Mutating a minibinder against arsenate reductase

The target, arsenate reductase (glutaredoxin) from Gammaproteobacteria: MCLINIYHNPKCSKSRKTLEILRKKKKKPKVIHYLIETPKDFELIRIANMLNKKVSEIVRVKDISIERERLLLSMDNYSISRWLSDNPKYIERPIVINHKKNKAVICRPPEKVLEVL

The starting design, a minibinder of 93 residues: QPYSKSLLNYLFDFADAIKTPGAQRAFDRLMEAAARESGEDDGEDRRQRDELQRQFAQLRSPAQREALLPKLARFVRDVMRRSRERRRAAQQQ

Backbone model:
């Protein structure tokens, strides 16, 4: 059973490099294509908790307007997680979870993946 | 319940539309979506919607519409919170 998940976007260079690092370390991660197999709101809350972040901190803010960012920062985790589940393109990537160690990281830069191995 | 579009989507759509001719339609869609999220019997949500509709009807400029955004954001948060509380209460029966 694989204990490492990567939330992956194959069109993202940092996501591809992170997956490459995992494979060089002989890890066999479960690759979750989150744009297709989108996390539910409760899953996004769990991911944010494992990252020690608010859900707002896993939003790709550079892809939204300044006005939307202000509104988003006034919302709670539940409201944002429902929105992210509807709009998965705004989920920051890649996210790697090591379930054996109960650790998660946003791999930006990709080498941060080493922190959870 | 099918995966309904989050109420926050409608708030963002309104914020994008404030300086365009579409502002009225985006506001109306937000109020309709809020009504669906509230369900039939939430009187406080209805009162808040009615007040926001009255306030929006009085606004004449994009700047005035922007000034309404903090109230709309609080309203959306409150509606979603009360909806979540109703769903949790129903699950415990």
């Amino acid at each position: 059973m694989c204990l490492i998940n990567i939330y992956h976007n194959p069109k993202c260079s940092k996501s591809r490099k992170t997956l490459e690092i995992l494979r060089k370390k002989k890890k066999k991660p479960k690759v979750i294509h989150y744009l297709i197999e989108t996390p539910k709101d409760f899953e996004l809350i769990r991911i944010a908790n494992m990252l020690n972040k608010k859900v707002s901190e896993i939003v790709r803010v550079k892809d939204i307007s300044i006005e939307r960012e202000r509104l988003l920062l006034s919302m709670d985790n539940y409201s944002i997680s429902r929105w992210l589940s509807d709009n998965p393109k705004y989920i920051e990537r890649p996210i790697v979870i090591n379930h054996k160690k109960n650790k998660a990281v946003i791999c930006r830069p990709p080498e941060k993946v080493l922190e959870v191995l | 319940q099918p995966y309904s579009k989050s109420l926050l989507n409608y708030l963002f759509d309104f914020a994008d539309a404030i300086k365009t001719p579409g502002a009225q339609r985006a506001f109306d869609r937000l109020m309709e979506a809020a009504a669906r999220e509230s369900g039939e019997d939430d009187g406080e949500d209805r009162r808040q919607r009615d007040e926001l509709q009255r306030q929006f009807a009085q606004l004449r400029s994009p700047a005035q519409r922007e000034a309404l955004l903090p109230k709309l954001a609080r309203f959306v948060r409150d509606v979603m919170r009360r909806s979540r509380e109703r769903r949790r209460a129903a699950q415990q029966q």

The site centres on the target's hydrophobic Leu71, Leu72, Met75 and Trp83, bordered by its Arg68, Tyr78, Arg82, Asp86 and Asn87. The binder's first helix lays Leu8, Leu11 and Phe12 on the hydrophobic patch, while its fourth helix runs past target Ser74, Tyr78 and Ser79. Binder Asp13 and Asp16 form salt bridges with target Arg68, as binder Glu37 does with target Arg82.

All structures and binding effects here are computed, not measured. Each round mutates the baseline, the best design so far, and residues are the binder's unless assigned to the target.

1. Do S4G, N9S and F12L strengthen the binder's hold on the target? Prediction: Yes, modelled binding strengthens. In the first helix, Leu12 keeps phenylalanine's contacts with target Arg68, Leu71 and Trp83, while target Leu72 now meets Leu8 instead. Ser9 retains the hydrogen bond to target Asn87 but not those to target Trp83 and Asp86, and loop residue 4 stays peripheral. Smaller side chains may let the helix settle better, though no single mutation can take the credit. All three enter the baseline.

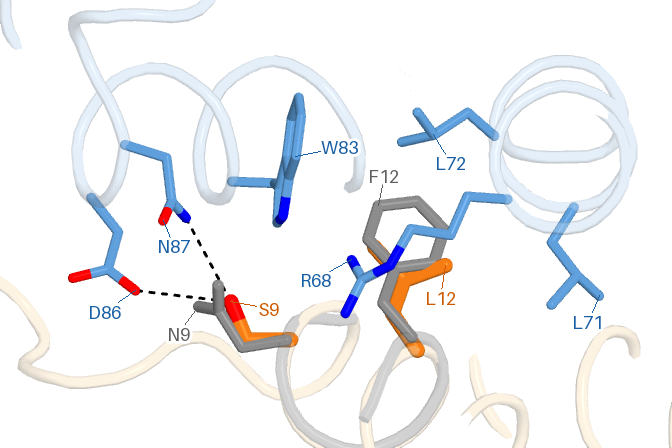
F12L and N9S near target Arg68, Leu71, Trp83 and Asn87, with old side chains gray, new ones orange and target residues blue. Only one of the repeated predictions is pictured each time, with dashes for its possible hydrogen bonds; only those that persist from model to model count as bonds in the text.

2. How would you describe the impact of R77V, M80I and R84M? Prediction: Strongly negative, most likely. In the fourth helix, Val77 loses arginine's hydrogen bond to the backbone of target Ser74, Ile80 trades target Arg82 for target Ser79, and Met84 stays against target Tyr78. Beta-branched valine and isoleucine may suit this helix poorly, but the effects cannot be separated.

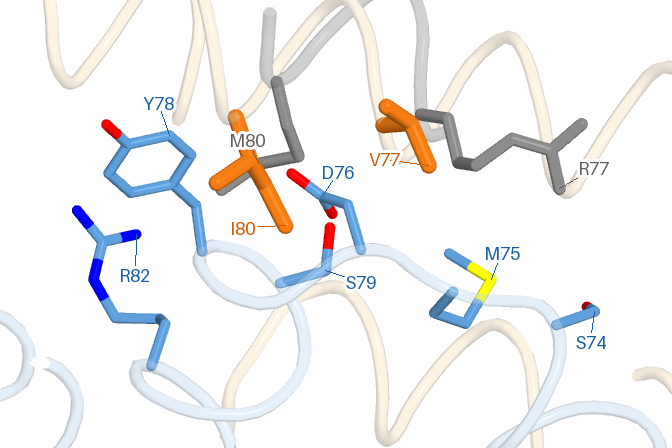
R77V and M80I near target Ser74, Met75, Ser79 and Arg82.

3. Does S9R make this a weaker binder? Prediction: No, computed binding is essentially unchanged. Arginine replaces the hydrogen bond to target Asn87 with a salt bridge to target Asp86. Ser6 gains contacts, but Asp13 loses its bridge to target Arg68, so the changes may cancel. Ser9 stays.

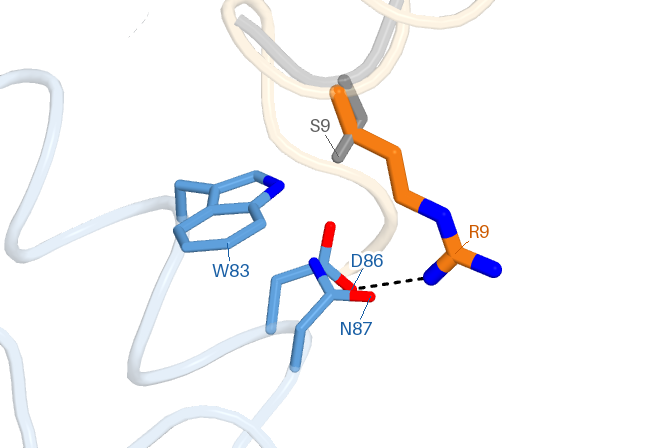
S9R beside target Trp83, Asp86 and Asn87.

4. Does R77M tighten the binder's grip? Prediction: Yes, it is expected to strengthen binding. Methionine gives up the hydrogen bond to target Ser74 but lies against target Asp76 as well as target Met75, and Leu12 reaches target Leu72. A flexible, unbranched hydrophobic side chain seems to fit this target loop. Met77 joins the baseline.

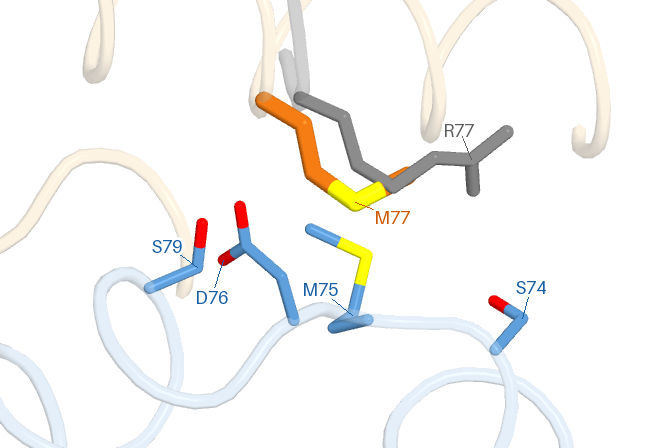
R77M beside target Ser74, Met75 and Asp76.

5. What impact does E66W have on binding? Prediction: Negligible, most likely. This fourth-helix position exchanges a salt bridge with target Arg70 for packing against target Glu67, apparently an even trade. The baseline keeps Glu66.

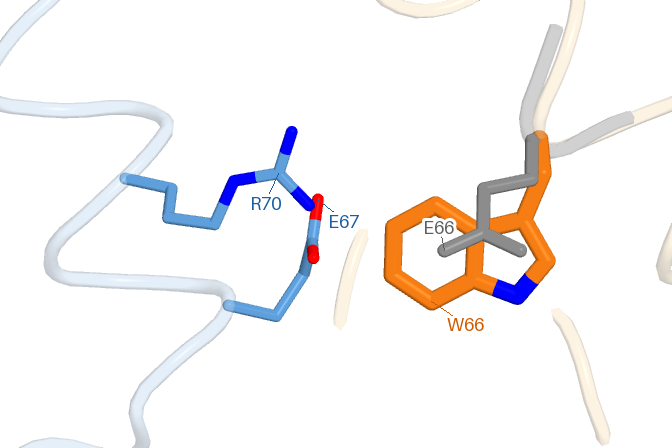
E66W with target Glu67 and Arg70.

6. Do G4N, M77H and M80D weaken the binder? Prediction: Yes, it is modelled as weaker. His77 hydrogen-bonds to target Asp76 but leaves target Met75, Asp80 swaps packing for polar bonds to target Ser79 and Arg82, and Asn4 finds no lasting partner. Leu11 and Leu12 also lose hydrophobic contacts, so lost packing may outweigh the new bonds. None is kept.

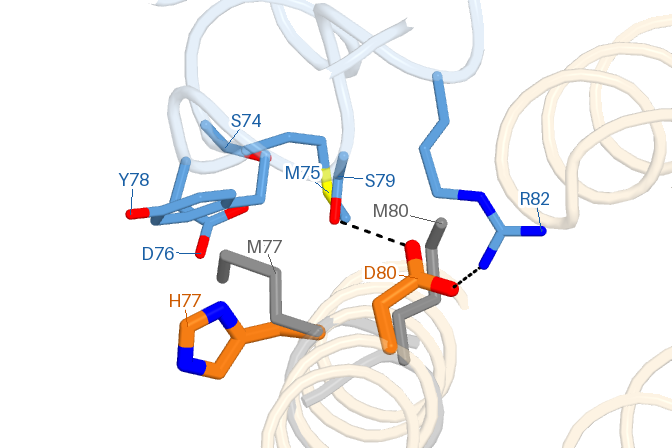
M80D and M77H near target Met75, Asp76, Ser79 and Arg82.

7. Do Y3Q, L69S and R84I strengthen the hold on the target? Prediction: No, computed binding gets weaker. In the opening loop, Gln3 loses tyrosine's hydrogen bond to target Asp41, and in the fourth helix Ser69 lets go of target Leu71. Ile84 adds contacts with target Asp41 and Ile45, but Leu12 leaves target Leu72 and Trp83. Gains at the edge may not repay losses at the centre.

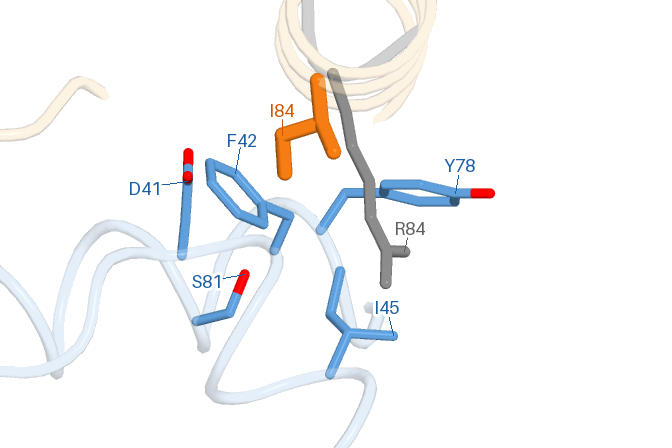
R84I near target Asp41, Ile45 and Tyr78, with the old binder laid onto the new pose.

8. How would you describe the effect of S9H? Prediction: Negative, most likely. In the current baseline, Ser9 hydrogen-bonds to target Trp83 and Asn87, whereas histidine only grazes the tryptophan. Since the larger arginine is tolerated in round 3, the likely cause is unreplaced polar bonds rather than size alone.

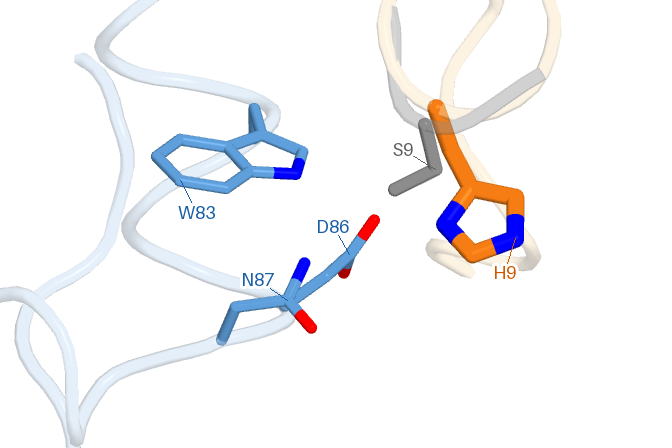
S9H beside target Trp83, Asp86 and Asn87.

9. Do Y3S, M77K and R84E make this a weaker binder? Prediction: Yes, far weaker in the model. Ser3 loses tyrosine's contacts with target Asp41 and Arg82. Lys77 returns to the bond with target Ser74 that arginine makes and leaves target Asp76, while Glu84 reverses a charge but still rests on target Tyr78. Asp13 also parts from target Arg68. Any of the three mutations could contribute.

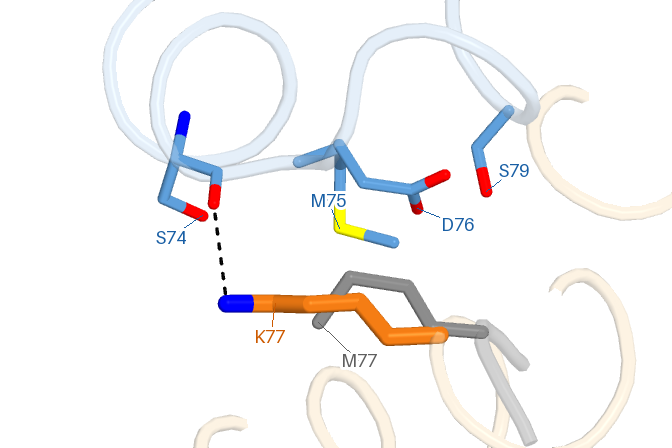
M77K beside target Ser74, Met75 and Asp76.

10. Does L8Q improve the binder's hold? Prediction: No, expected binding falls sharply. From the first helix, Leu8 nestles among target Leu72, Met75, Ser79, Ile80 and Trp83. Glutamine picks up target Arg82 but abandons target Leu72, Ile80 and Trp83. A polar amide probably fits this greasy pocket badly, because burying it costs hydrogen bonds to water.

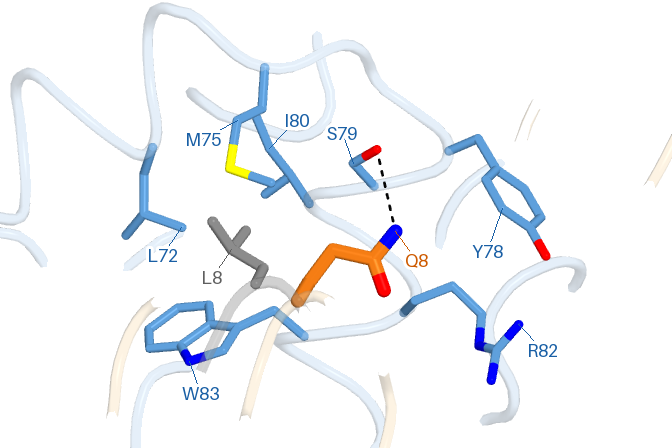
L8Q among target Leu72, Met75, Ile80 and Trp83.

11. What is the impact of D16E on binding? Prediction: Negligible, most likely. Either acid reaches from the first helix to form a salt bridge with target Arg68, suggesting that length matters little here. Asp16 stays.

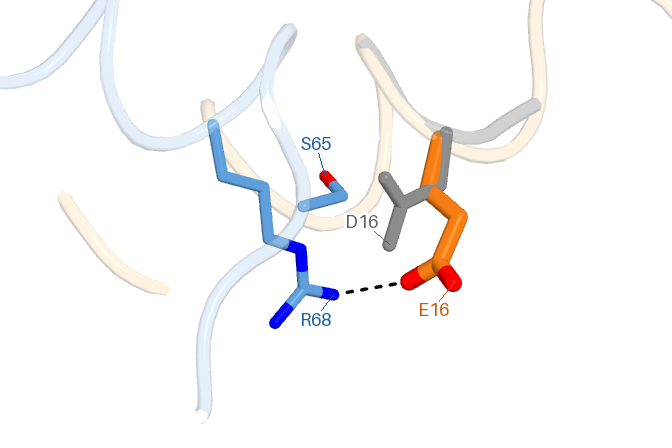
D16E with target Ser65 and Arg68.

12. Does M80E weaken the binder? Prediction: No, it is modelled as stronger. Methionine only rests against target Tyr78, Ser79 and Arg82. Glutamate hydrogen-bonds to that serine and forms a salt bridge with the arginine while still lying against it. Gly4 and Ser6 gain hydrogen bonds too, though Arg87 loses its bond to target Tyr78. Aspartate finds the same polar partners in round 6, so either its shorter reach or its companion mutations may explain that result. Glu80 joins the baseline.

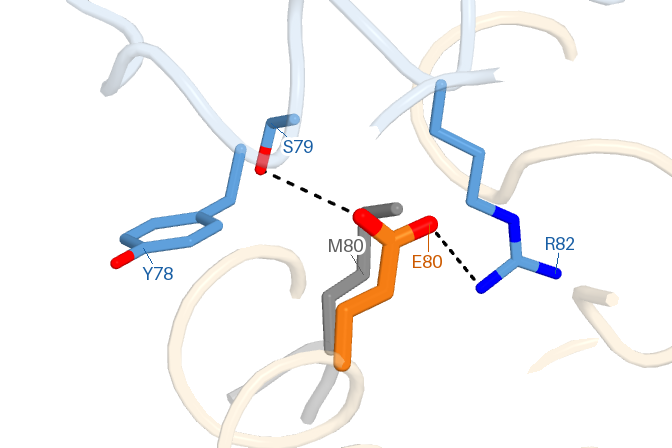
M80E beside target Tyr78, Ser79 and Arg82.

13. Does R84I on its own strengthen binding? Prediction: No, computed binding weakens. Both side chains lean on target Tyr78, so that contact does not explain the result. The cost may be indirect: Gly4 and Ser6 lose their new hydrogen bonds to target Arg82 and Asp86, and Glu80 loses its packing against that arginine.

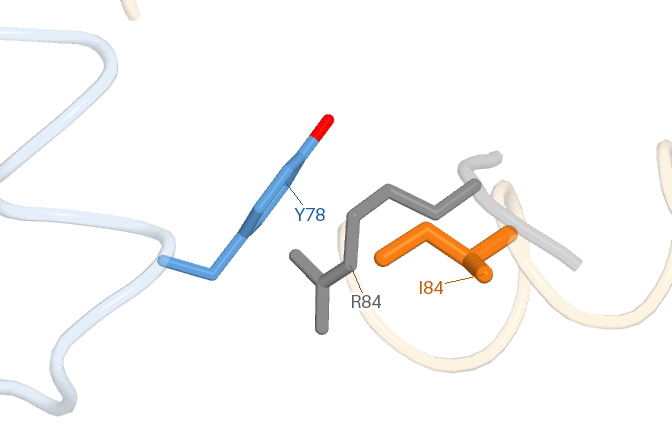
R84I beside target Tyr78.

14. How would you describe the impact of S6W? Prediction: Strongly negative, most likely. Ser6 tucks against target Arg82 and Trp83 and bonds to target Asp86 through both backbone and side chain. Tryptophan holds only the aspartate, without the backbone bond, and Gly4, Ser9 and Glu37 lose polar links as well. Its bulk probably displaces the opening loop.

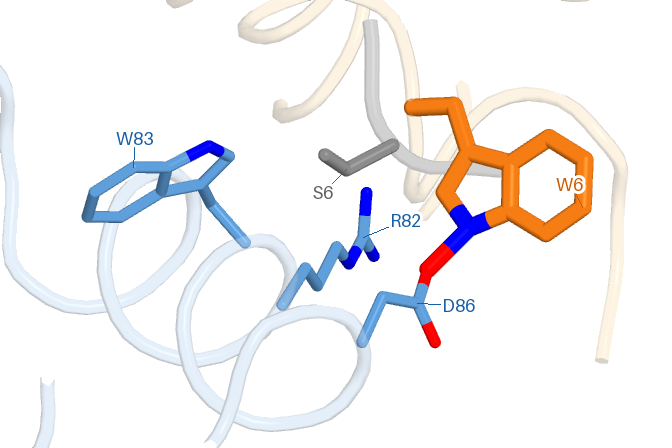
S6W near target Arg82, Trp83 and Asp86.

15. Does A73G make this a weaker binder? Prediction: No, expected binding is about the same. This fourth-helix alanine only brushes target Leu71, Ser74 and Met75, and glycine still skims the last, so the methyl group seems to add little. The baseline stands.

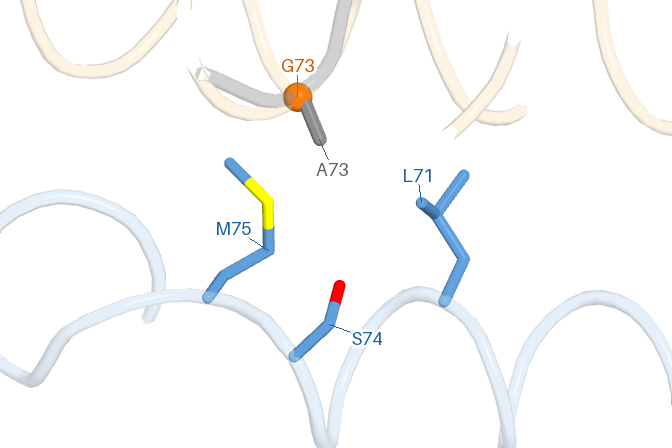
A73G near target Leu71, Ser74 and Met75.

16. Does K71S strengthen the binder's grip? Prediction: No, modelled binding stays roughly where it is. Neither residue at this fourth-helix position keeps contact with the target, and Ser6 loses a hydrogen bond to target Asp86 at no evident cost. Lys71 stays.

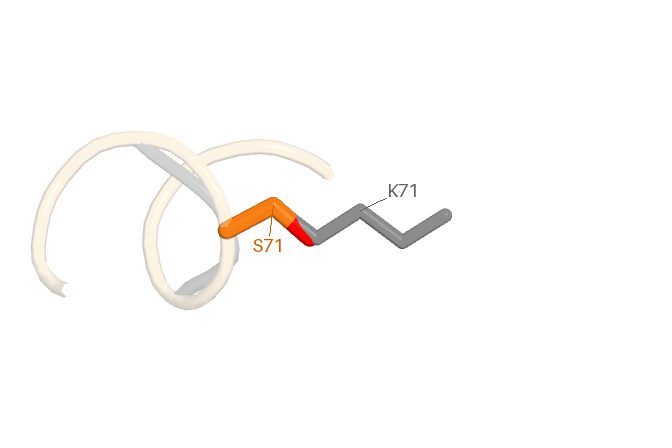
K71S, with no target residue close enough to draw.

17. What impact do K5R, A15L and A73G have together? Prediction: Positive, most likely. In the first helix, Ala15 scarcely reaches target Leu71, whereas leucine presses against target Glu67, Arg68 and Leu71. Loop residue 5 loses its backbone hydrogen bond to target Arg82, Asp13 its bridge to target Arg68, and Leu11 its contact with target Met75. Since A73G alone is neutral, the added packing is a plausible cause, but neither A15L nor K5R is tested separately. All three are kept.

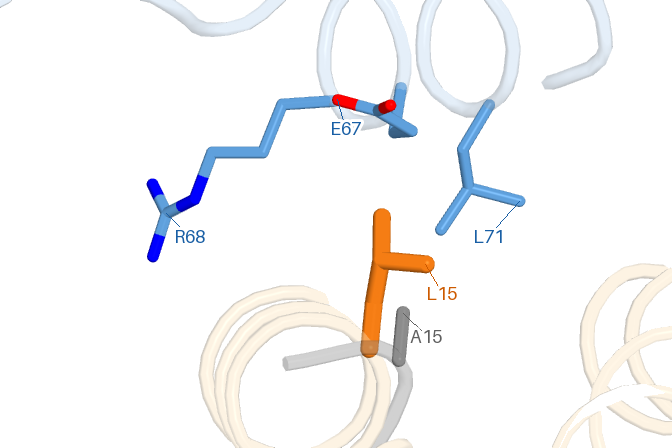
A15L beside target Glu67, Arg68 and Leu71.

The best design comes from round 17 and carries S4G, K5R, N9S, F12L, A15L, A73G, R77M and M80E. It is predicted to bind far better than the starting design, and its interface is modelled with confidence.

Its sequence: QPYGRSLLSYLLDFLDAIKTPGAQRAFDRLMEAAARESGEDDGEDRRQRDELQRQFAQLRSPAQREALLPKLGRFVMDVERRSRERRRAAQQQ

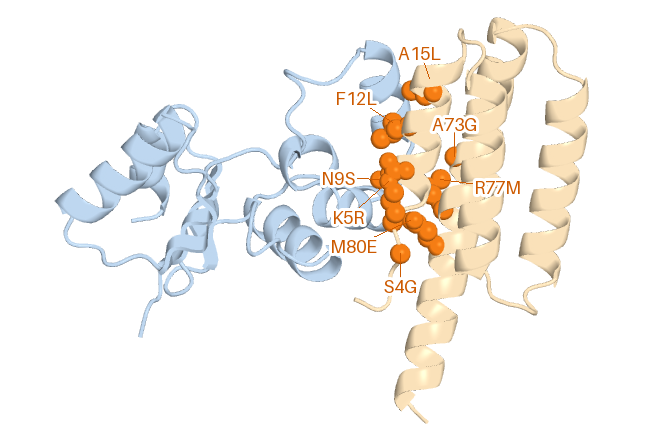
The final complex, with the target pale blue, the binder pale orange and side chains that differ from the start as orange spheres.

So what does this target want from a binder? At the centre, the predictions favor hydrophobic side chains: Leu8 in the pocket beside target Trp83, Leu11, Leu12 and Leu15 around target Arg68 and Leu71, and Val76 and Met77 on target Met75. At the rim they favor acids facing arginines, with Asp16 at target Arg68 and both Glu37 and Glu80 at target Arg82. They also favor a small Ser6, a side chain at position 9 that can bond to target Asp86 or Asn87, and Arg84 over isoleucine beside target Tyr78. Tyr3 may be worth keeping, though it is only replaced alongside other mutations. The predictions argue against a polar residue at position 8, bulk at position 6, histidine at position 9, and new edge contacts that come at the expense of central packing.